Student: What are we starting from?

The target is 7,8-dihydroneopterin aldolase from a Flavobacteriales bacterium: MGKINLRNLRFYSFHGCFDEETKIGSKYLVDVCVEGDFKVAEKKDKLDQTVDYVELSDIVALEMNIPSKLIEHVANRVLNAVLNRWKKIKVATITIKKLNPPMNEYVESVDYTISLNQSTFK

The binder is a nanobody, numbered sequentially: EVQLQESGGGLVQAGGSLRLSCAASGSISDDDIIGWYRQAPGKQREVVAVIFSGGRTMYVDSVKGRFTISRDNAKNTVYLQMNSLKPEDTAVYYCNVLISALWSRGEWGKGTLVTVSS

In silico complex, binder last:
């Protein structure tokens, strides 16, 4: 099986529960990996036989654009949208990383990673 | 820096039509993603219709064939033509521009209420 990775998509988004997060916003980095059988695309050079990474990044952008309390919820929305769009994807994985989160202790980031299988999601 | 103002909402009977307008204070780039979202009471805001960079459009399944998104660059305005309205279309409709930049950021309007009575 092949993998298509989008790495470090950059968003300024307003997720979270604190006023700083919802009113001021934060920088986010998003990674998405989709796994599937892309052998026809590999042999035939046809866009409709693969996952168009421009369209994949558009889906991520639309969901990141909707403010939410939990990055877990955003991650779930993105993966559901991706798996619904391309039935040939077997597994989709997302990491949403919030940079410089508002915490007492300094951390560079907090992230959430989840994978969903086409056969068992929703 | 872009400010958005929606108009055209109101009360309409099922089967009726409304046209929503979204005026922008700044120019909307061809690289930006422009669209309409809606939020019903107690529900998560959802995408309704968007125009992507390059002009490709997307509609949520429940509005396909009934709603049409368009833009007029000369007027710096985005429209949503809503036909064959149903009570489940009742929501606050928000205009949004997702600005293409090093860190992509969305700008939201204040929303316009659409109520569809049975």
């Amino acid at each position: 099986m092949g993998k298509i990775n989008l790495r470090n998509l950059r968003f300024y988004s307003f997720h979270g529960c604190f006023d700083e997060e919802t009113k001021i916003g934060s920088k986010y980095l998003v990674d998405v990996c989709v796994e599937g059988d892309f052998k026809v695309a590999e042999k035939k050079d046809k866009l409709d036989q693969t996952v168009d990474y421009v369209e994949l990044s558009d889906i991520v952008a639309l969901e990141m654009n909707i403010p939410s309390k939990l990055i877990e919820h955003v991650a779930n929305r993105v993966l559901n949208a991706v798996l619904n769009r391309w039935k040939k994807i077997k597994v989709a994985t997302i990491t949403i990383k919030k940079l410089n989160p508002p915490m007492n202790e300094y951390v560079e980031s907090v992230d959430y990673t989840i994978s969903l299988n086409q056969s068992t999601f929703k | 820096e872009v400010q958005l103002q929606e108009s055209g909402g109101g009360l309409v009977q099922a089967g009726g039509s409304l046209r929503l307008s979204c005026a922008a204070s700044g120019s909307i780039s061809d690289d930006d993603i422009i669209g309409w979202y809606r939020q019903a009471p107690g529900k998560q805001r959802e995408v309704v219709a968007v125009i992507f960079s390059g002009g490709r459009t997307m509609y949520v399944d429940s509005v396909k064939g009934r709603f049409t998104i368009s833009r007029d660059n000369a007027k710096n305005t985005v429209y949503l033509q809503m036909n064959s309205l149903k009570p489940e279309d009742t929501a606050v409709y928000y205009c949004n521009v997702l600005i293409s930049a090093l860190w992509s950021r969305g700008e939201w309007g204040k929303g316009t209420l659409v109520t569809v009575s049975s």

Tutor: Its CDR2 rests on a target helix, with Phe52 against target Asp58 and Leu62. Binder Tyr37 and Asn96 hydrogen-bond to target Asn65. In CDR3, Trp103 covers target strands, and Ser104 pairs backbones with target Arg10 and Tyr12. All structures and outcomes here are predictions, not measurements.

Student: What happens with the binder swaps p.Ile33Phe, p.Phe52Asp and p.Arg105Lys?

Tutor: A large predicted loss, with no reliable pose. Binder Asp52 may be repelled by target Asp58.

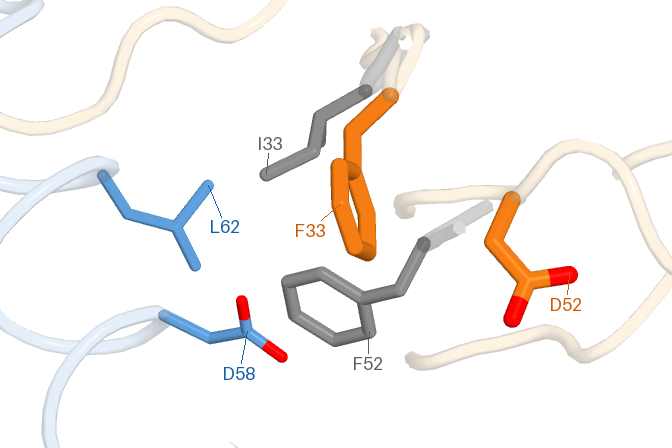
Swaps p.Ile33Phe and p.Phe52Asp are overlaid on the earlier pose near target Asp58 and Leu62 (old side chains gray, new orange, target blue). These views use one predicted model apiece and draw its polar contacts as dashes; the discussion ignores those that don't recur across predictions.

Student: And p.Arg56Pro, p.Arg105Phe and p.Gly106Asn?

Tutor: Another large predicted loss. Phe105 keeps the old packing, but Pro56 forfeits a salt bridge to target Asp58, and both hydrogen bonds to target Asn65 disappear.

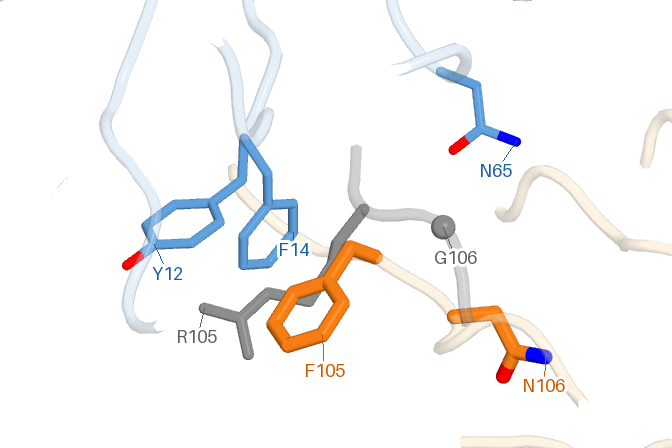
Swaps p.Arg105Phe and p.Gly106Asn near target Tyr12, Phe14 and Asn65.

Student: What about p.Asn96His, p.Trp103Ala and p.Gly106Thr?

Tutor: The predicted loss is large, and placement uncertain. Alanine probably cannot replace tryptophan's broad cover of the strands.

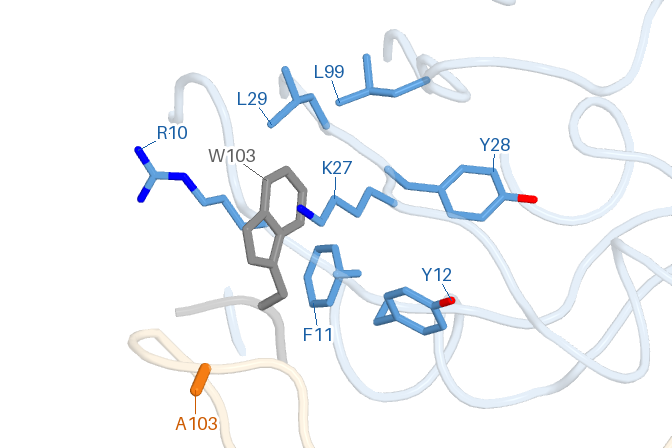
Swap p.Trp103Ala overlaid on the earlier pose near target Arg10, Phe11 and Leu29.

Student: How do p.Val50Thr, p.Arg56Ile and p.Leu102Arg fare?

Tutor: They bring a large predicted loss, without a dependable pose. Arginine may repel target Arg10, where leucine rested.

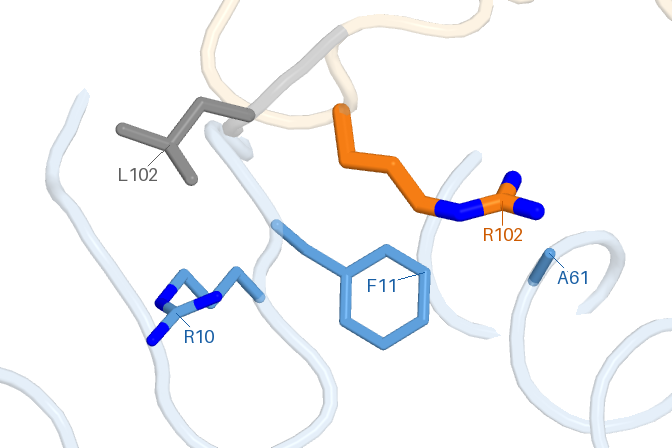
Swap p.Leu102Arg overlaid on the earlier pose near target Arg10.

Student: And p.Val50Ile, p.Asn96Gly and p.Ser104Gly?

Tutor: Again a large predicted loss, with docking unresolved. Glycine cannot supply asparagine's bond to target Asn65 and may loosen CDR3.

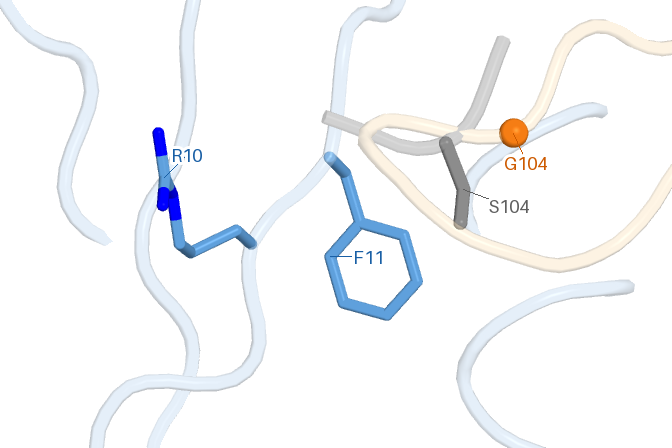
Swap p.Ser104Gly near target Arg10 and Phe11.

Student: What of p.Phe52Tyr, p.Met58Thr and p.Arg105Gln?

Tutor: This mutant takes a large predicted loss. Binder Phe52 and Met58 both touched target Leu62, but no trustworthy pose shows what replaces that.

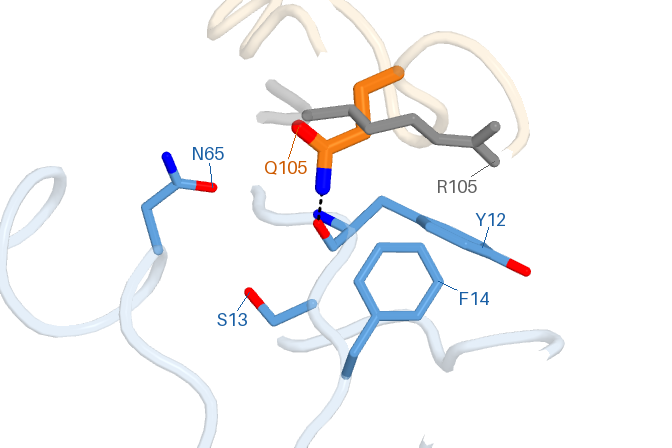
Swap p.Arg105Gln near target Tyr12 and Phe14.

Student: And p.Phe52His, p.Met58Ile, p.Leu98Tyr and p.Ser104Phe?

Tutor: A large predicted loss. Binder Ile58 leaves target Leu62, yet His52 hydrogen-bonds to target Asp58 and Tyr98 reaches target Phe11. The contacts don't readily explain it.

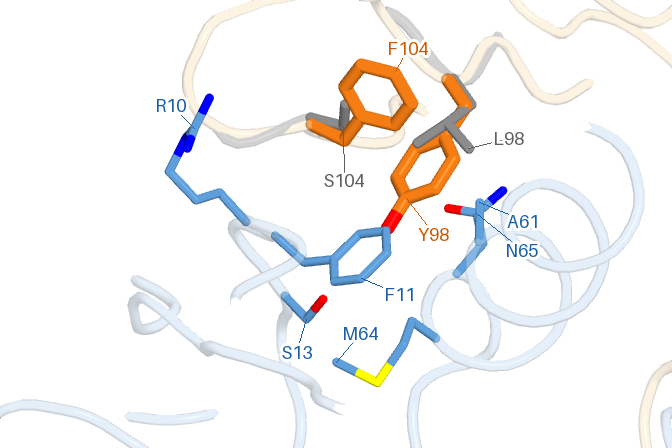
Swaps p.Ser104Phe and p.Leu98Tyr near target Phe11, Ala61 and Asn65.

Student: What about p.Val50Ile, p.Phe52Gln and p.Arg105Asn?

Tutor: The result is a large predicted loss and no credible pose. The amides may poorly replace packing against target Leu62, Tyr12 and Phe14.

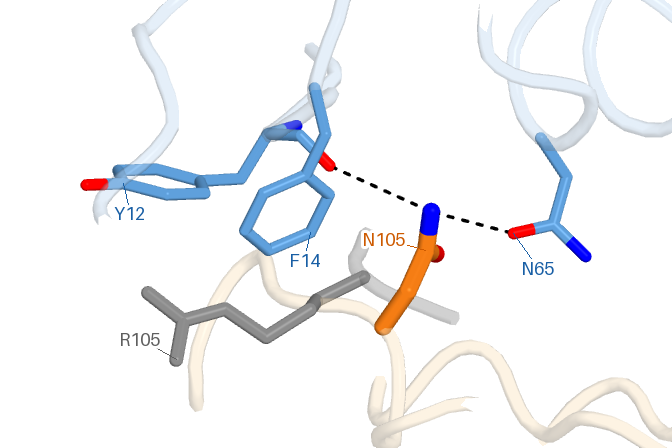
Swap p.Arg105Asn near target Tyr12 and Phe14.

Student: And p.Ile33Leu, p.Phe52Leu and p.Ser104Tyr?

Tutor: A predicted gain, so this becomes the working design. Leu33 settles against target Asp58 and Leu62, which isoleucine only grazed. Leu52 gives up target Leu62, but binder Tyr37 and Val47 now engage it, while Tyr104 preserves the backbone pairing. A closer helix fit may outweigh binder Arg56's lost bridge to target Asp58.

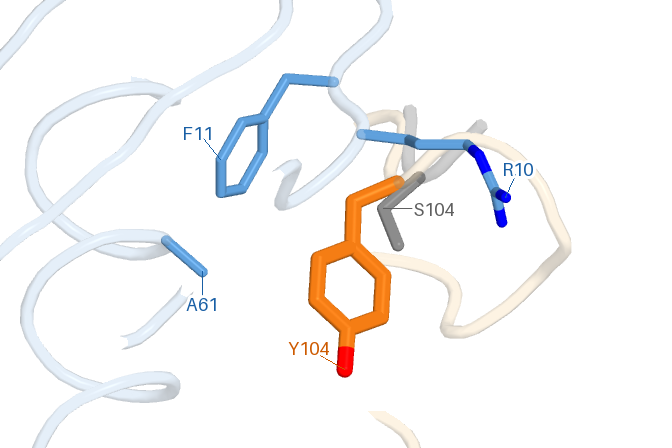
Swap p.Ser104Tyr near target Arg10 and Phe11.

Student: How about p.Leu33Tyr, p.Leu102Met and p.Gly106Ser?

Tutor: That gives a predicted loss. Each new residue adds a hydrogen bond, but binder positions 33, 37 and 47 all release target Leu62, which seems to matter more.

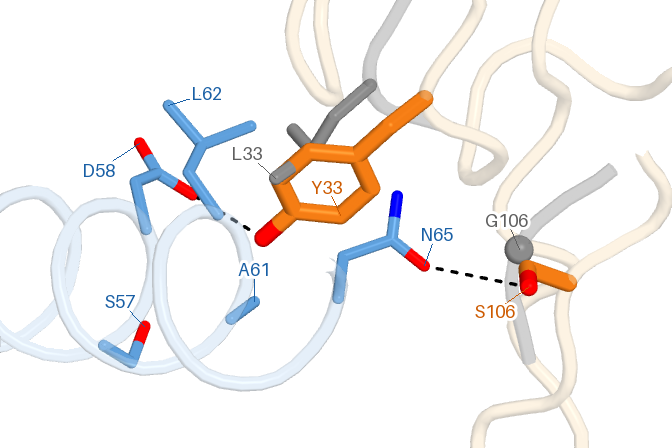
Swaps p.Leu33Tyr and p.Gly106Ser near target Asp58, Leu62 and Asn65.

Student: What of p.Gly54Arg, p.Leu98Ile, p.Leu102Glu and p.Arg105Tyr?

Tutor: Together they yield a predicted gain and are kept. Where glycine made no lasting contact, Arg54 forms a salt bridge with target Asp52. Ile98 adds packing against target Leu62, Glu102's backbone bonds to target Arg10, and Tyr105 merely brushes target Tyr12. Charge pairing and nonpolar packing plausibly both help.

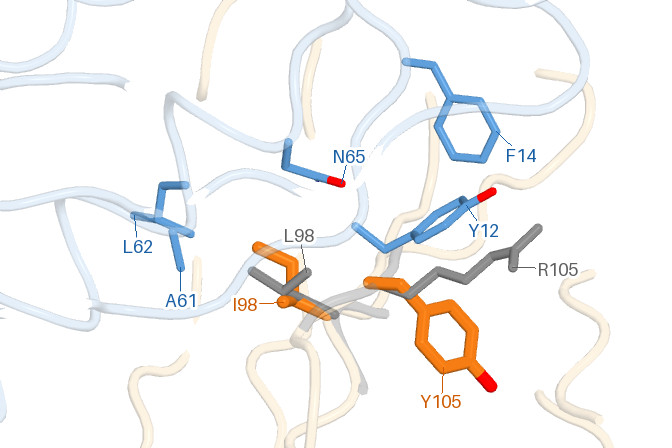
Swaps p.Leu98Ile and p.Arg105Tyr near target Tyr12, Ala61 and Leu62.

Student: And p.Glu102Asp, p.Tyr104Ile and p.Gly106Ser?

Tutor: Essentially no predicted change, so none is kept. Asp102 adds a salt bridge to target Arg10, and Ser106 a hydrogen bond to target Asn65, perhaps only repaying the cost of displacing water.

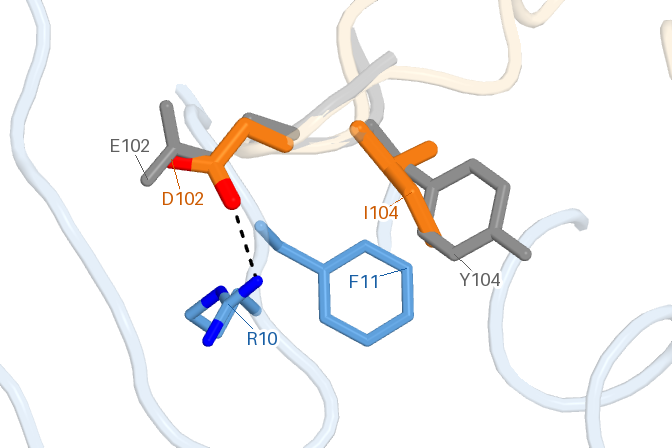
Swaps p.Tyr104Ile and p.Glu102Asp near target Arg10 and Phe11.

Student: What about p.Asp31Ile, p.Leu33Ile, p.Arg54Tyr and p.Tyr104Ile?

Tutor: A large predicted loss follows. Ile33 loses target Leu62, Tyr54 cannot pair charges with target Asp52, and position 104 leaves the strand. Ile104 stayed paired in the previous mutant, so the accompanying swaps are likelier causes.

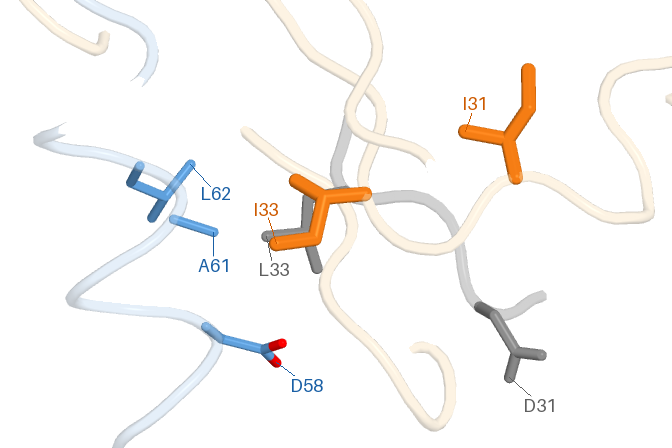
Swaps p.Leu33Ile and p.Asp31Ile near target Asp58 and Leu62.

Student: And p.Arg56Tyr, p.Asn96His, p.Ile98Gln and p.Glu102Tyr?

Tutor: This predicted loss is also large. Arg56's salt bridge to target Glu55 goes, and polar Gln98 abandons target Leu62. His96 still bonds to target Asn65, but binder Tyr37 loses its hydrogen bonds, suggesting a disturbed fit.

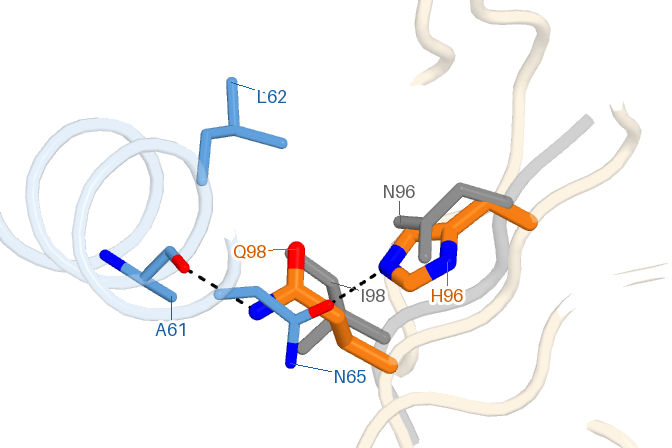
Swaps p.Ile98Gln and p.Asn96His near target Ala61, Leu62 and Asn65.

Student: How do p.Tyr104Val, p.Tyr105Arg and p.Gly106Ser compare?

Tutor: The prediction is about level, and the working design stays. Val104 retains the strand pairing, which uses backbone atoms and needs no ring. Ser106's bond to target Asn65 again brings no evident benefit.

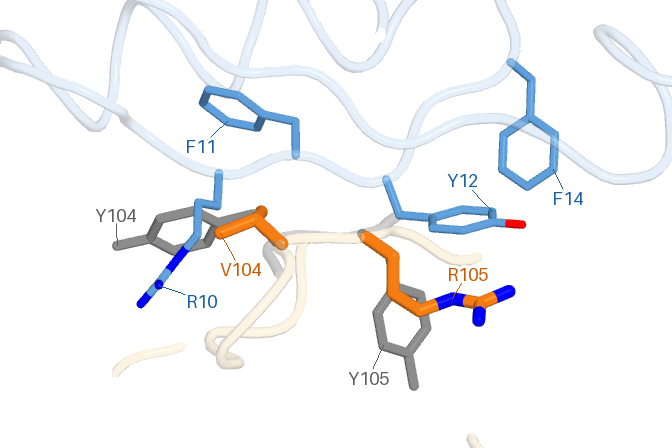
Swaps p.Tyr104Val and p.Tyr105Arg near target Phe11 and Tyr12.

Student: And p.Arg56Ile, p.Ile98Leu and p.Trp103Leu?

Tutor: They produce a predicted loss. The smaller Leu103 no longer reaches target Lys27 and Leu29, Leu98 misses target Leu62, and the bridge to target Glu55 breaks. Any of these could contribute.

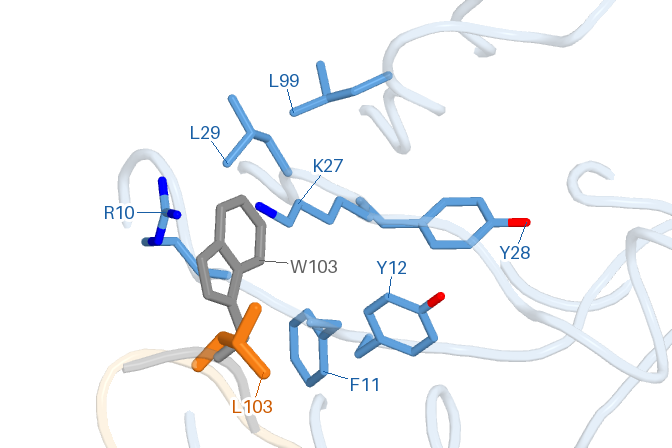
Swap p.Trp103Leu near target Phe11, Lys27 and Leu29.

Student: What of p.Leu52Val, p.Arg54Lys and p.Tyr104Leu?

Tutor: Roughly a predicted tie, and not adopted. Lys54 drops the bridge to target Asp52, but binder Arg56 takes it up, possibly compensating. Leu104 holds the strand as tyrosine did.

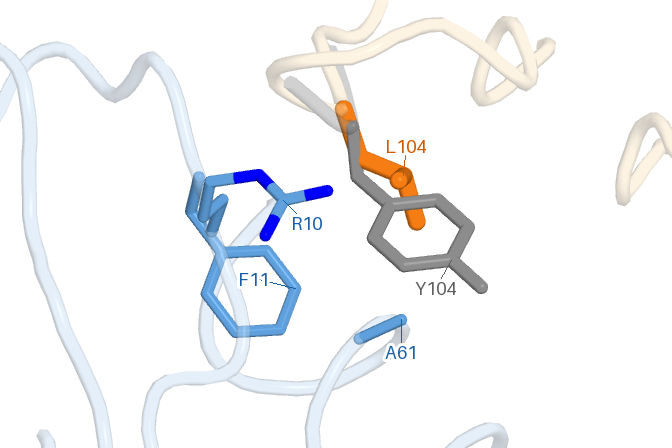
Swap p.Tyr104Leu near target Arg10 and Phe11.

Student: And p.Val50Pro, p.Ser100Lys and p.Tyr104Ile?

Tutor: A predicted gain carries all three into the working design. Lys100 forms a salt bridge with target Asp58, where serine had no stable partner. Pro50 and Ile104 keep their predecessors' contacts, though binder Met58 slips off target Leu62. The added charge pair is a plausible cause, but no mutant isolates it.

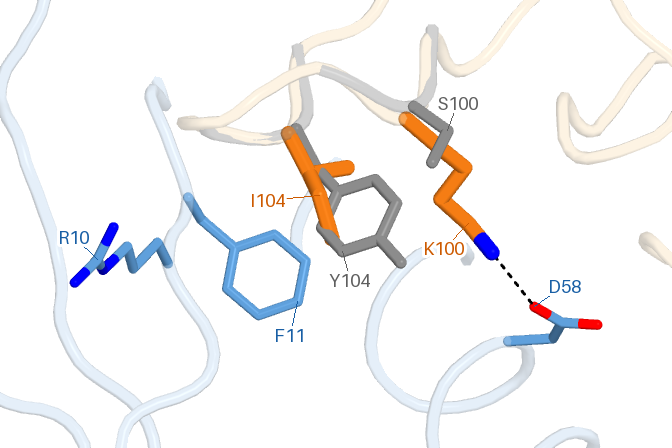
Swaps p.Tyr104Ile and p.Ser100Lys near target Arg10, Phe11 and Asp58.

Student: How about p.Leu52Tyr, p.Arg54Phe and p.Gly106Tyr?

Tutor: That is a predicted loss. Both tyrosines add packing, but Phe54 surrenders the bridge to target Asp52, and binder Val47 leaves target Leu62. Extra aromatic contact apparently cannot compensate.

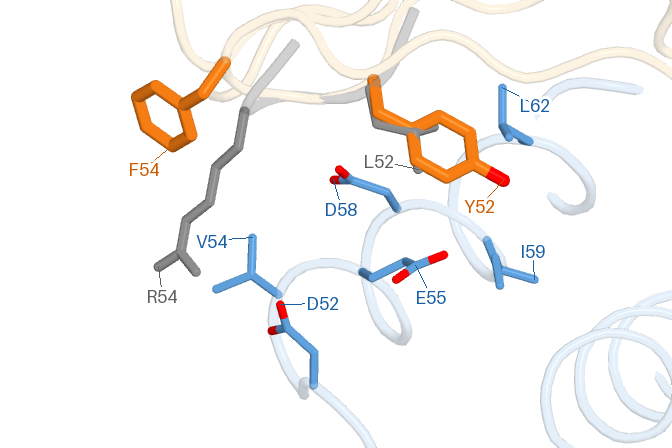
Swaps p.Leu52Tyr and p.Arg54Phe near target Asp52, Asp58 and Leu62.

Student: Which design comes out best?

Tutor: The working design, a large predicted gain over the start. It carries p.Ile33Leu, p.Val50Pro, p.Phe52Leu, p.Gly54Arg, p.Leu98Ile, p.Ser100Lys, p.Leu102Glu, p.Ser104Ile and p.Arg105Tyr.

Its sequence is: EVQLQESGGGLVQAGGSLRLSCAASGSISDDDLIGWYRQAPGKQREVVAPILSRGRTMYVDSVKGRFTISRDNAKNTVYLQMNSLKPEDTAVYYCNVIIKAEWIYGEWGKGTLVTVSS

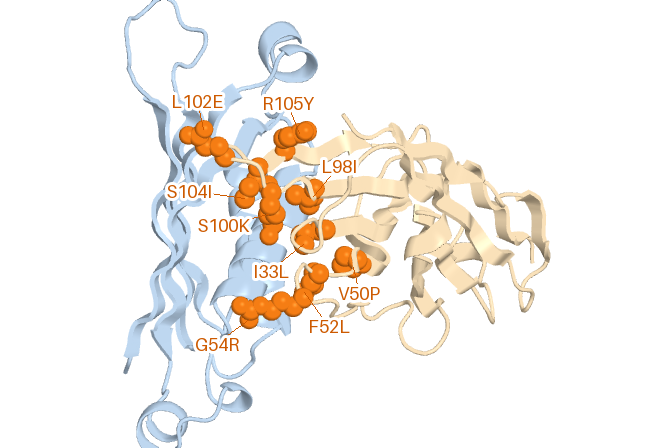
The final complex, with the target pale blue, the binder pale orange and changed side chains as orange spheres.

Student: So what does this target want from a binder?

Tutor: The predictions favor aliphatic side chains around target Leu62, notably binder Leu33 and Ile98. They also favor positive charges at binder positions 54, 56 and 100, facing the acidic patch of target Asp52, Glu55 and Asp58. Binder Tyr37 and Asn96 keep their hydrogen bonds to target Asn65 in every working design.

On the strands, they favor a broad Trp103 and intact backbone pairing at binder position 104, where tyrosine, isoleucine, valine and leucine all fit. An acidic residue at binder position 102 suits target Arg10.

They disfavor uncovering target Leu62, replacing the CDR2 arginines with uncharged residues, and trading packing for extra hydrogen bonds. Because the swaps come in groups, each of these preferences remains an inference.